The target is a GntR family transcriptional regulator from Micrococcaceae, possibly a single domain of it: MVPPAITTVPSSMTAPPGWPVTRRPRLANGAPVSVDESWLPPHLLPDLLSSDLTGSLYRALGAAGHPVEQAEQTVEAAAASVETAALLGIAPGAPVLLFKRRSFTGTEEPGTPIEYAISTYRSDRYQVSMRLALG

The starting binder is a 115-residue nanobody (VHH): EVQLVESGGGLVQAGESLRLSCAASGSILSFWRMGWYRQPPGKQREGVAAILYSSYEIYAESVKGRFAISKANAKNTVYLQMNSLRPEDTAVYYCKVTDDDTGYWGQGTQVTVSS

A model of the two together, with the target as the first chain:
């Protein structure tokens, strides 16, 4: 069996300077399982006022003329910060999985960035699963 | 399903203030956008103000500096403070909240600003 190729994400995945951030907990069965953070370019924010937008942030960006067409994502292990631990109801320093994502509109390389996101999952209730094909 | 009930509308004179409230039937913590929209007589519904996630605020240009959006998570309520009202602010005002699956609208509250 040959595992899929693992590529490094070009340059560090950090929030772009000057982009405002939004945060919210995500719930499963009434209990928080993750904290989602999203950084958006300031010029896109007025477009998110439209009454036509429903559903996820990605669907709303697409409806506002900024479809997500490419994304890069990394998954990292980390220790929960005091703030994240409080939002998730876990001990500070407890293990979490960070899903860091840069999203782009356009099909060129690189595309135009439209979101940087971190989803922080408590690791005692979430795992990543993959199917690997034999080939 | 979340139900939204707006209140606080009414008839006021130009220059006066009103505060609208939007009470949700459940927690507002799961919504990435909470906002106020209005439909002036004979016109299409337009966005007035919104809060993204925790507290980032967006305003239509026509209301910047006069209107302020806020929320109280413990009361599951979104507010719109409307100061220095003008006759062109006359409209039915609707609350909307949006989660990852869909959006929920209130039934609307009438605001009428006489000259």
């Amino acid at each position: 069996m040959v595992p899929p190729a693992i590529t490094t994400v070009p340059s560090s995945m950090t929030a772009p300077p000057g982009w405002p951030v939004t945060r919210r907990p995500r719930l499963a069965n009434g209990a928080p399982v993750s904290v989602d953070e999203s950084w958006l370019p300031p010029h896109l924010l007025p477009d998110l006022l439209s009454s036509d937008l429903t559903g996820s942030l990605y669907r709303a960006l697409g409806a506002a003329g900024h479809p997500v067409e490419q994304a890069e994502q990394t998954v990292e292990a980390a220790a929960a910060s005091v703030e994240t631990a409080a939002l998730l109801g876990i001990a500070p320093g407890a293990p979490v999985l960070l899903f860091k994502r840069r999203s782009f509109t356009g099909t060129e390389e690189p595309g135009t960035p439209i979101e940087y996101a971190i989803s922080t999952y408590r690791s005692d209730r979430y795992q990543v699963s993959m199917r690997l094909a034999l080939g | 399903e979340v139900q939204l009930v707006e209140s606080g509308g009414g008839l006021v004179q130009a220059g006066e203030s009103l505060r609208l409230s939007c009470a949700a039937s459940g927690s507002i913590l799961s919504f990435w956008r909470m906002g106020w929209y209005r439909q002036p007589p004979g016109k299409q519904r337009e966005g007035v103000a919104a809060i993204l996630y925790s507290s980032y605020e967006i305003y239509a240009e026509s209301v910047k500096g006069r209107f302020a959006i806020s929320k109280a998570n413990a009361k599951n309520t979104v507010y719109l403070q409307m100061n220095s009202l003008r006759p062109e602010d006359t409209a039915v005002y609707y609350c909307k909240v949006t989660d990852d699956d869909t959006g929920y609208w209130g039934q609307g509250t009438q605001v009428t600003v006489s000259s």

The site has three parts. A target strand carries T22 and the arginines R23, R24 and R26. Helices supply a hydrophobic patch that includes L45, L48, L49 and L57, and a loop runs from S51 to S56. The nanobody meets the strand with CDR2, the loop with CDR3, and the region between them with CDR1, where its W32 lies against target R24, S56, L57 and A60. Residues are numbered sequentially along each chain, not by an antibody scheme.

All structures and binding outcomes here are computational predictions, and none has been measured. Each variant is made from the best design so far, the incumbent, and ranked against it.

## Variant 1: R33→F

In the binder's CDR1, R33 hydrogen-bonds to the backbone of target L48 and rests against L53. With phenylalanine there, the design ranks about the same, so the starting design remains the incumbent.

F33 gives up the hydrogen bond and touches target L48, L49 and L53, while binder K96 gains a salt bridge to target D52. The exchange of polar for hydrophobic contact seems roughly even, which suggests that this position does not need a charge.

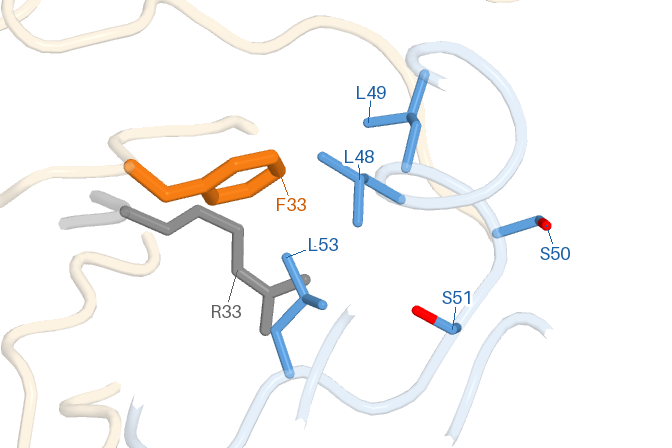
R33→F beside target L48, L49 and L53, with the old side chain in gray, the new one in orange and target residues in blue. Throughout, dashed lines are the polar contacts of just the one model drawn; the description keeps to bonds found in a majority of the models.

## Variant 2: R33→P + T98→D

This variant changes R33, with its contacts to target L48 and L53, along with CDR3's T98, which lies against target G55. It ranks far worse and is dropped.

The complex cannot be modelled with confidence, so there are no new contacts to read. Proline removes a backbone NH and may distort CDR1, and aspartate may put a charge where it is poorly solvated. Either mutation, or both, could be responsible.

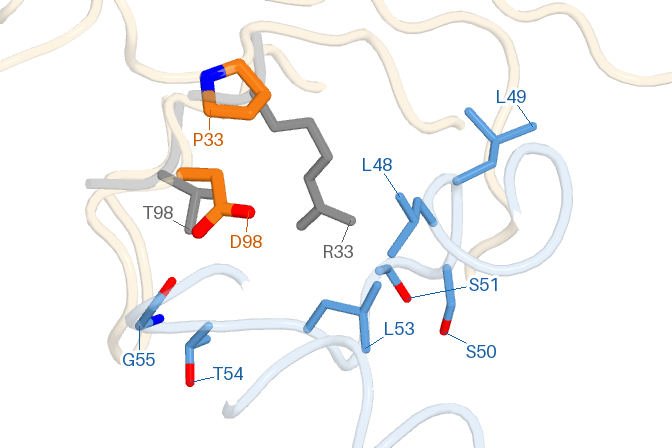
R33→P + T98→D laid onto the incumbent's pose, near target L48, L49, L53 and G55.

## Variant 3: F31→V

The binder's F31, in CDR1, only grazes target R24. Valine in its place ranks far lower, and phenylalanine stays.

Again no reliable pose emerges. So faint a contact does not explain the loss. The ring may instead support the shape of CDR1 and help position its neighbour W32, a reminder that a residue can matter while hardly meeting the target.

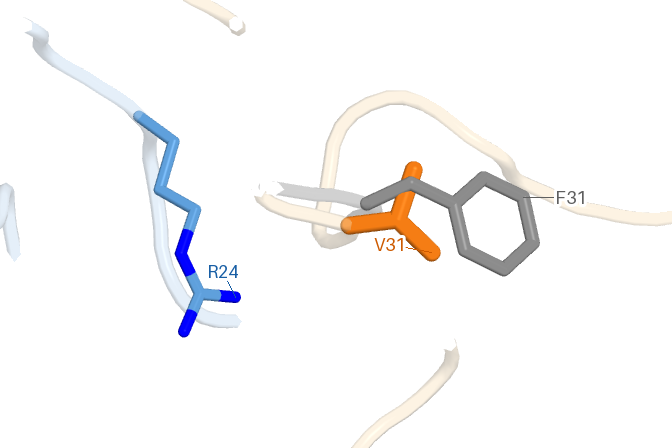
F31→V laid onto the incumbent's pose, next to target R24.

## Variant 4: L52→I + D100→E

CDR2's L52 sits against target T22. CDR3's D100 forms salt bridges with target R24 and R26 and a backbone hydrogen bond with S56. Changing both leaves the ranking essentially level, and neither mutation is kept.

I52 still touches T22 and also reaches target L48. E100 retains the bridge to R24 but loses the one to R26, along with the backbone bond. Preserving size at 52 and charge at 100 may be enough, though a gain at one could be masking a loss at the other.

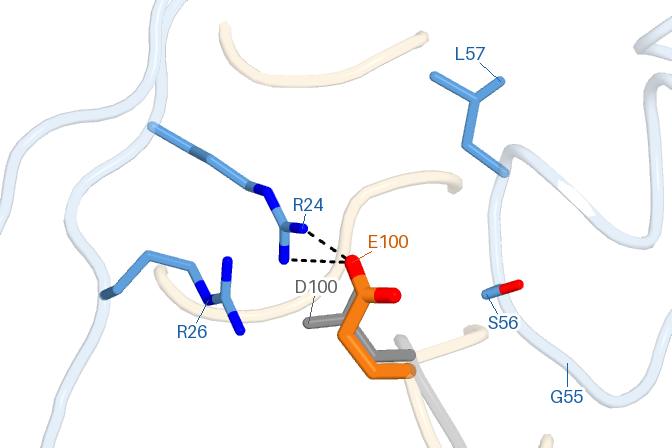
D100→E among target R24, R26 and S56.

## Variant 5: Y53→D

The ring of binder Y53, in CDR2, lies along target R23 and R24. Aspartate ranks no higher and no lower to speak of, so the incumbent holds.

D53 hydrogen-bonds to target T22 and the backbone of R23. Binder W32 picks up contact with T22 but loses S56 and A60. The ring appears dispensable, with a short polar side chain making up for it along the edge of the strand.

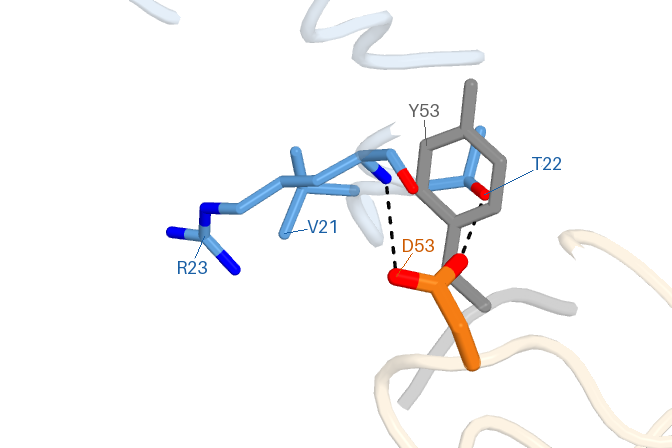
Y53→D near target V21, T22 and R23, with the old binder laid onto the new pose.

## Variant 6: D100→W

Here tryptophan replaces the CDR3 aspartate that pairs with target R24 and R26. The design ranks far worse and is set aside.

Its placement on the target is too uncertain to interpret. Tryptophan cannot form salt bridges, and its bulk probably fits poorly between the arginines and the target loop.

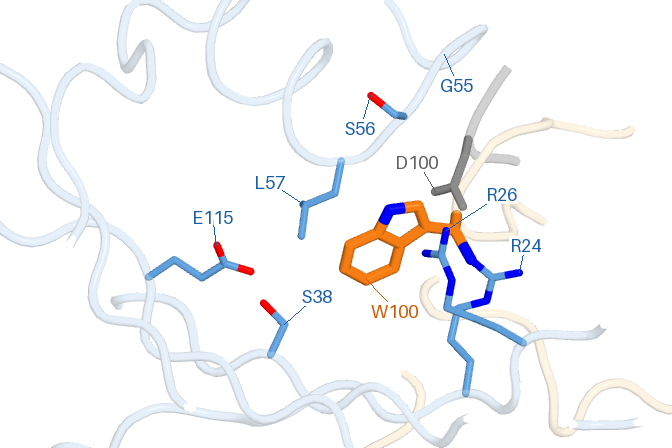
D100→W with target R24, R26, S56 and L57 around it.

## Variant 7: R33→Y + D100→E

These mutations replace the arginine beside target L48 and L53 and the aspartate facing R24 and R26. The ranking hardly moves, leaving the starting design in place.

Y33 touches target L48, and binder Y37 loses its hydrogen bond to the L49 backbone. E100 bridges to R24, contacts R26 and keeps the backbone bond with S56. Glutamate has now appeared in two level variants, which suggests that the longer acid is tolerated.

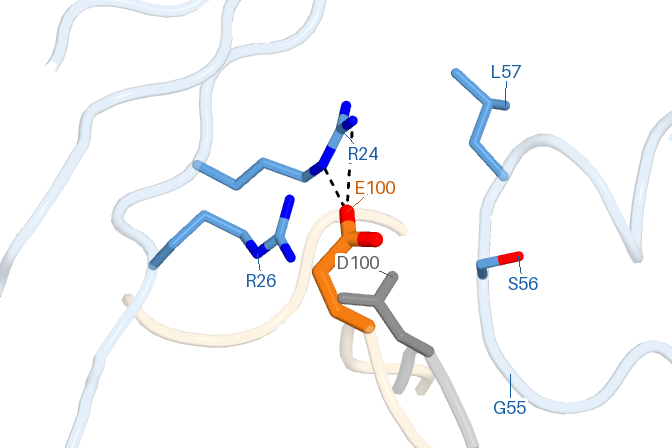
D100→E facing target R24, R26 and S56.

## Variant 8: R33→I

Isoleucine takes over from the CDR1 arginine that bonds to the backbone of target L48 and leans on L53. This variant ranks better and becomes the incumbent.

I33 keeps just the contact with target L53, and the Y37 bond to L49 disappears. The gains come elsewhere: binder W32 and Y53 form backbone hydrogen bonds with target T22, and binder T98 bonds to the backbone of target L53. Since phenylalanine brought no improvement, hydrophobicity alone is an unlikely explanation. A compact, branched side chain may let the neighbouring loops settle against the target.

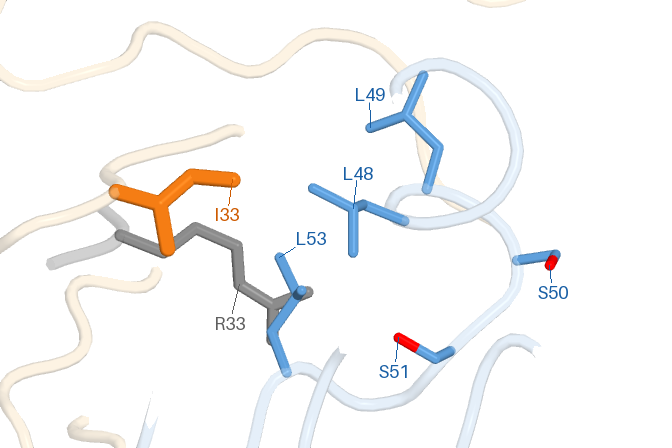
R33→I beside target L48, L49 and L53.

## Variant 9: D100→Y

In the new incumbent, binder D100 still pairs with target R24 and R26 and bonds to the S56 backbone, though it also sits near the like-charged target D36. Tyrosine ranks lower, so the aspartate stays.

Y100 merely rests against R24, and binder W32 loses contact with target L48, S56 and A60. Any relief from repulsion by D36 seems too small to pay for the salt bridges.

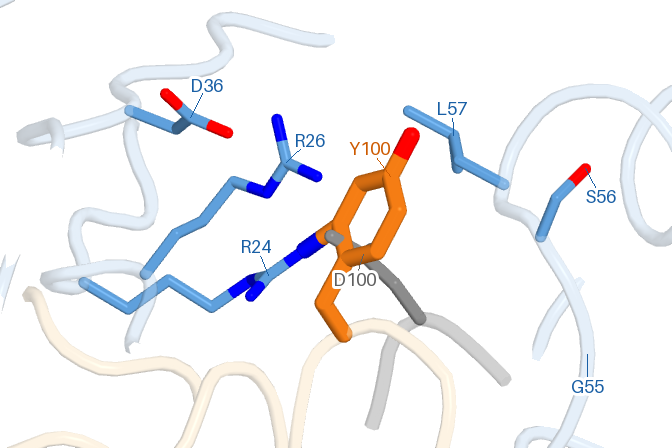
D100→Y among target R24, R26, D36 and S56.

## Variant 10: L52→Y

Binder L52, which contacts target T22, becomes tyrosine. The result ranks far worse and is not carried forward.

Y52 touches more of the target, reaching L40 and L45 as well as T22. However, binder W32 and Y53 both lose their backbone hydrogen bonds to T22. The larger ring probably wedges the binder away from the strand, at a cost the extra hydrophobic contact does not cover.

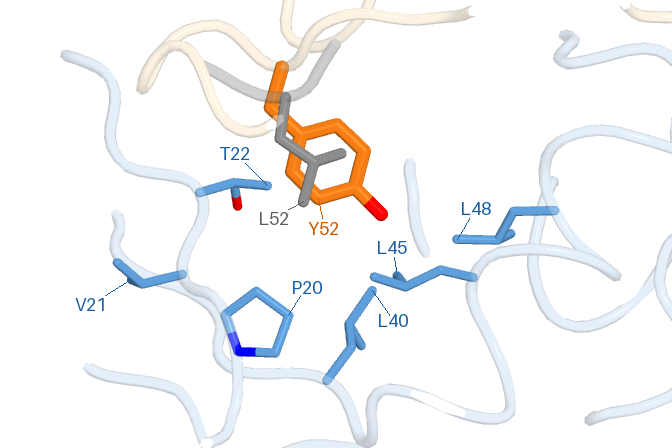
L52→Y near target T22, L40 and L45.

## Variant 11: D101→T

CDR3's D101 makes only glancing contact with target G55. With threonine the ranking is much the same, and the incumbent is unchanged.

T101 is just as peripheral. Unlike the acid next door at 100, this one appears to contribute little through its charge.

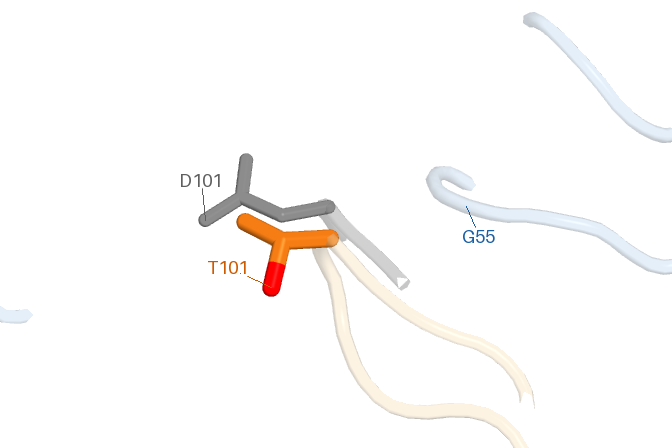
D101→T next to target G55.

## Variant 12: K96→D + T98→N

Both positions are in CDR3 and face the target loop. K96 hydrogen-bonds to the backbone of target D52, while T98 bonds to the backbone of L53 and touches G55. The pair ranks higher, and both mutations join R33→I in the incumbent.

D96 lies against target L53. N98 touches L53 too and hydrogen-bonds to the backbones of both L53 and G55, while binder W32 loses contact with S56. An amide can donate and accept hydrogen bonds, which plausibly suits an exposed loop backbone. The contacts do not explain why a charge reversal near target D52 is acceptable, and neither mutation can be credited separately.

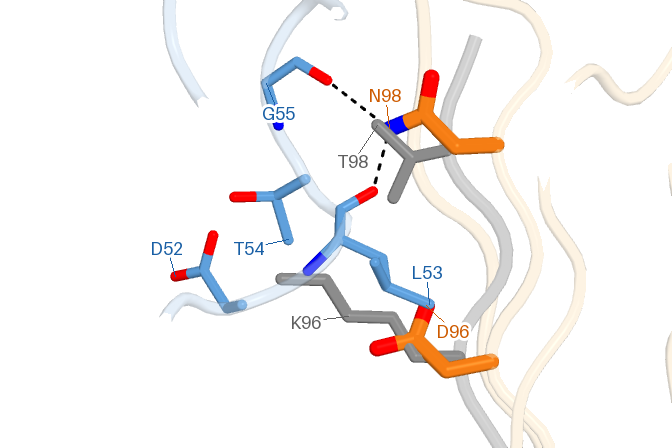
K96→D + T98→N along target D52, L53, T54 and G55.

## Variant 13: S54→Y + D100→V

CDR2's S54 touches target V21 and hydrogen-bonds to its backbone. D100 holds target R24 and R26 and now bonds to the L57 backbone. Replacing both ranks far lower, and the variant is discarded.

The prediction yields no trustworthy arrangement of the two proteins. Losing the acid fits the earlier results with tryptophan and tyrosine at 100, but a large ring at 54 could also crowd the strand.

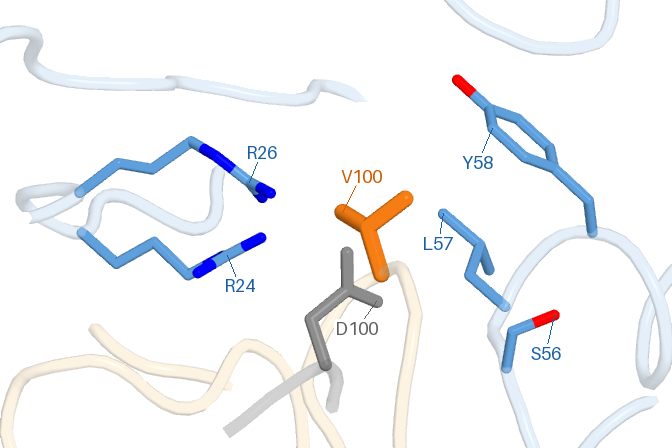
D100→V near target R24, R26, S56 and L57.

## Variant 14: Y53→S + G103→A

Binder Y53 lies against target T22 and R23 and makes a backbone hydrogen bond with T22. G103, in CDR3, only brushes target L53 and T54. This variant ranks better and takes over as the incumbent, with both mutations.

S53 keeps the backbone bond and adds hydrogen bonds to T22 and the R23 backbone, while A103 rests on target T54. Binder W32 now bonds to the backbone of target G55 and regains S56, and framework R45 forms a salt bridge with target D52. Binder N98 loses its bond to target L53.

Serine's hydroxyl seems well suited to the strand edge. Still, aspartate made similar bonds in an earlier background without ranking higher, so the alanine may account for some or all of the gain.

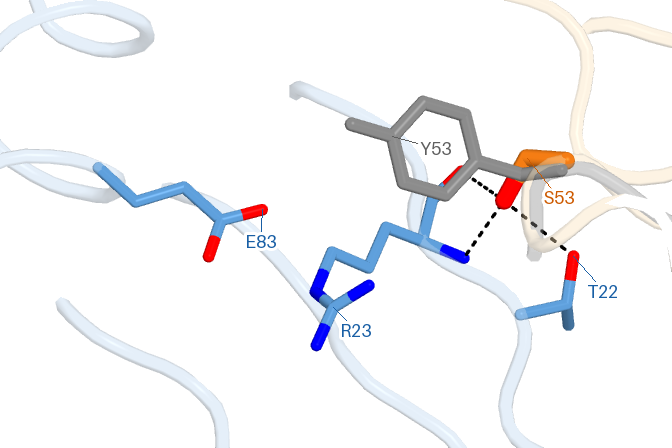
Y53→S beside target T22 and R23.

## Variant 15: L52→W + S53→Q

These neighbouring CDR2 residues both meet target T22, L52 through close contact and S53 through hydrogen bonds, with S53 also reaching the R23 backbone. The variant ranks far worse, and the incumbent stands.

W52 spreads across target P20, L40, L45 and L48, and Q53 retains only the bond to R23. Binder W32 loses its hydrogen bonds to target T22 and G55. This resembles L52→Y, where bulk also came at the expense of bonds to the strand, although glutamine may share the blame.

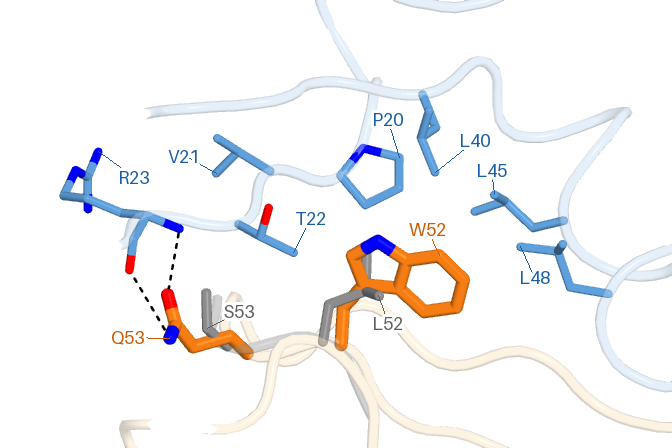
L52→W + S53→Q among target T22, R23, L40, L45 and L48.

## What the target wants

The best design overall is variant 14, carrying R33→I + Y53→S + K96→D + T98→N + G103→A. It ranks far better than the start, and its interface is predicted with confidence.

Its sequence is: EVQLVESGGGLVQAGESLRLSCAASGSILSFWIMGWYRQPPGKQREGVAAILSSSYEIYAESVKGRFAISKANAKNTVYLQMNSLRPEDTAVYYCDVNDDDTAYWGQGTQVTVSS

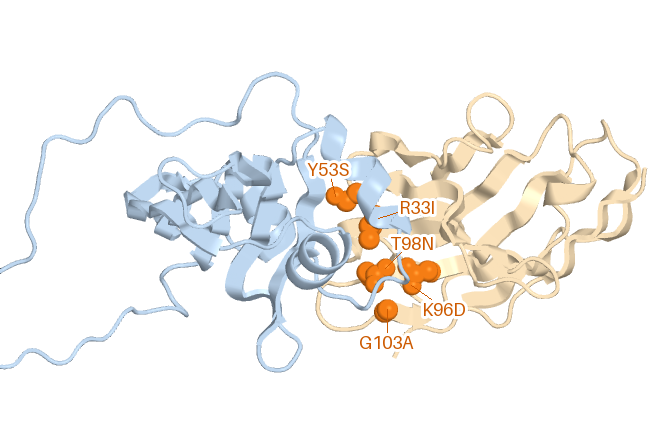
The whole final complex, with the target in pale blue, the binder in pale orange and side chains that differ from the start as orange spheres.

The predictions favor a binder that fits closely along the target's V21–R23 strand. Binder W32 and S53 make backbone hydrogen bonds with T22, and S54 bonds to V21. W32, never itself mutated, also spans target R24, L48, S56, L57 and A60, while binder Y56 and I58 cover the patch around target L45. Medium-sized aliphatic residues suit binder positions 33 and 52, and small polar ones are compatible with 53 and 54.

In CDR3, the predictions favor an acid at 100 facing target R24 and R26, with aspartate retained and glutamate apparently tolerated. N98 and A103 fit against the target's L53–G55 stretch, though each arrived with a partner mutation, and framework R45 pairs with target D52.

The changes to avoid are large aromatics at binder position 52, loss of the acid at 100, and trimming F31 to valine. R33→P + T98→D also fares badly as a pair. At this site, modelled binding appears to depend more on keeping the strand's hydrogen bonds and the arginine salt bridges than on covering extra hydrophobic surface.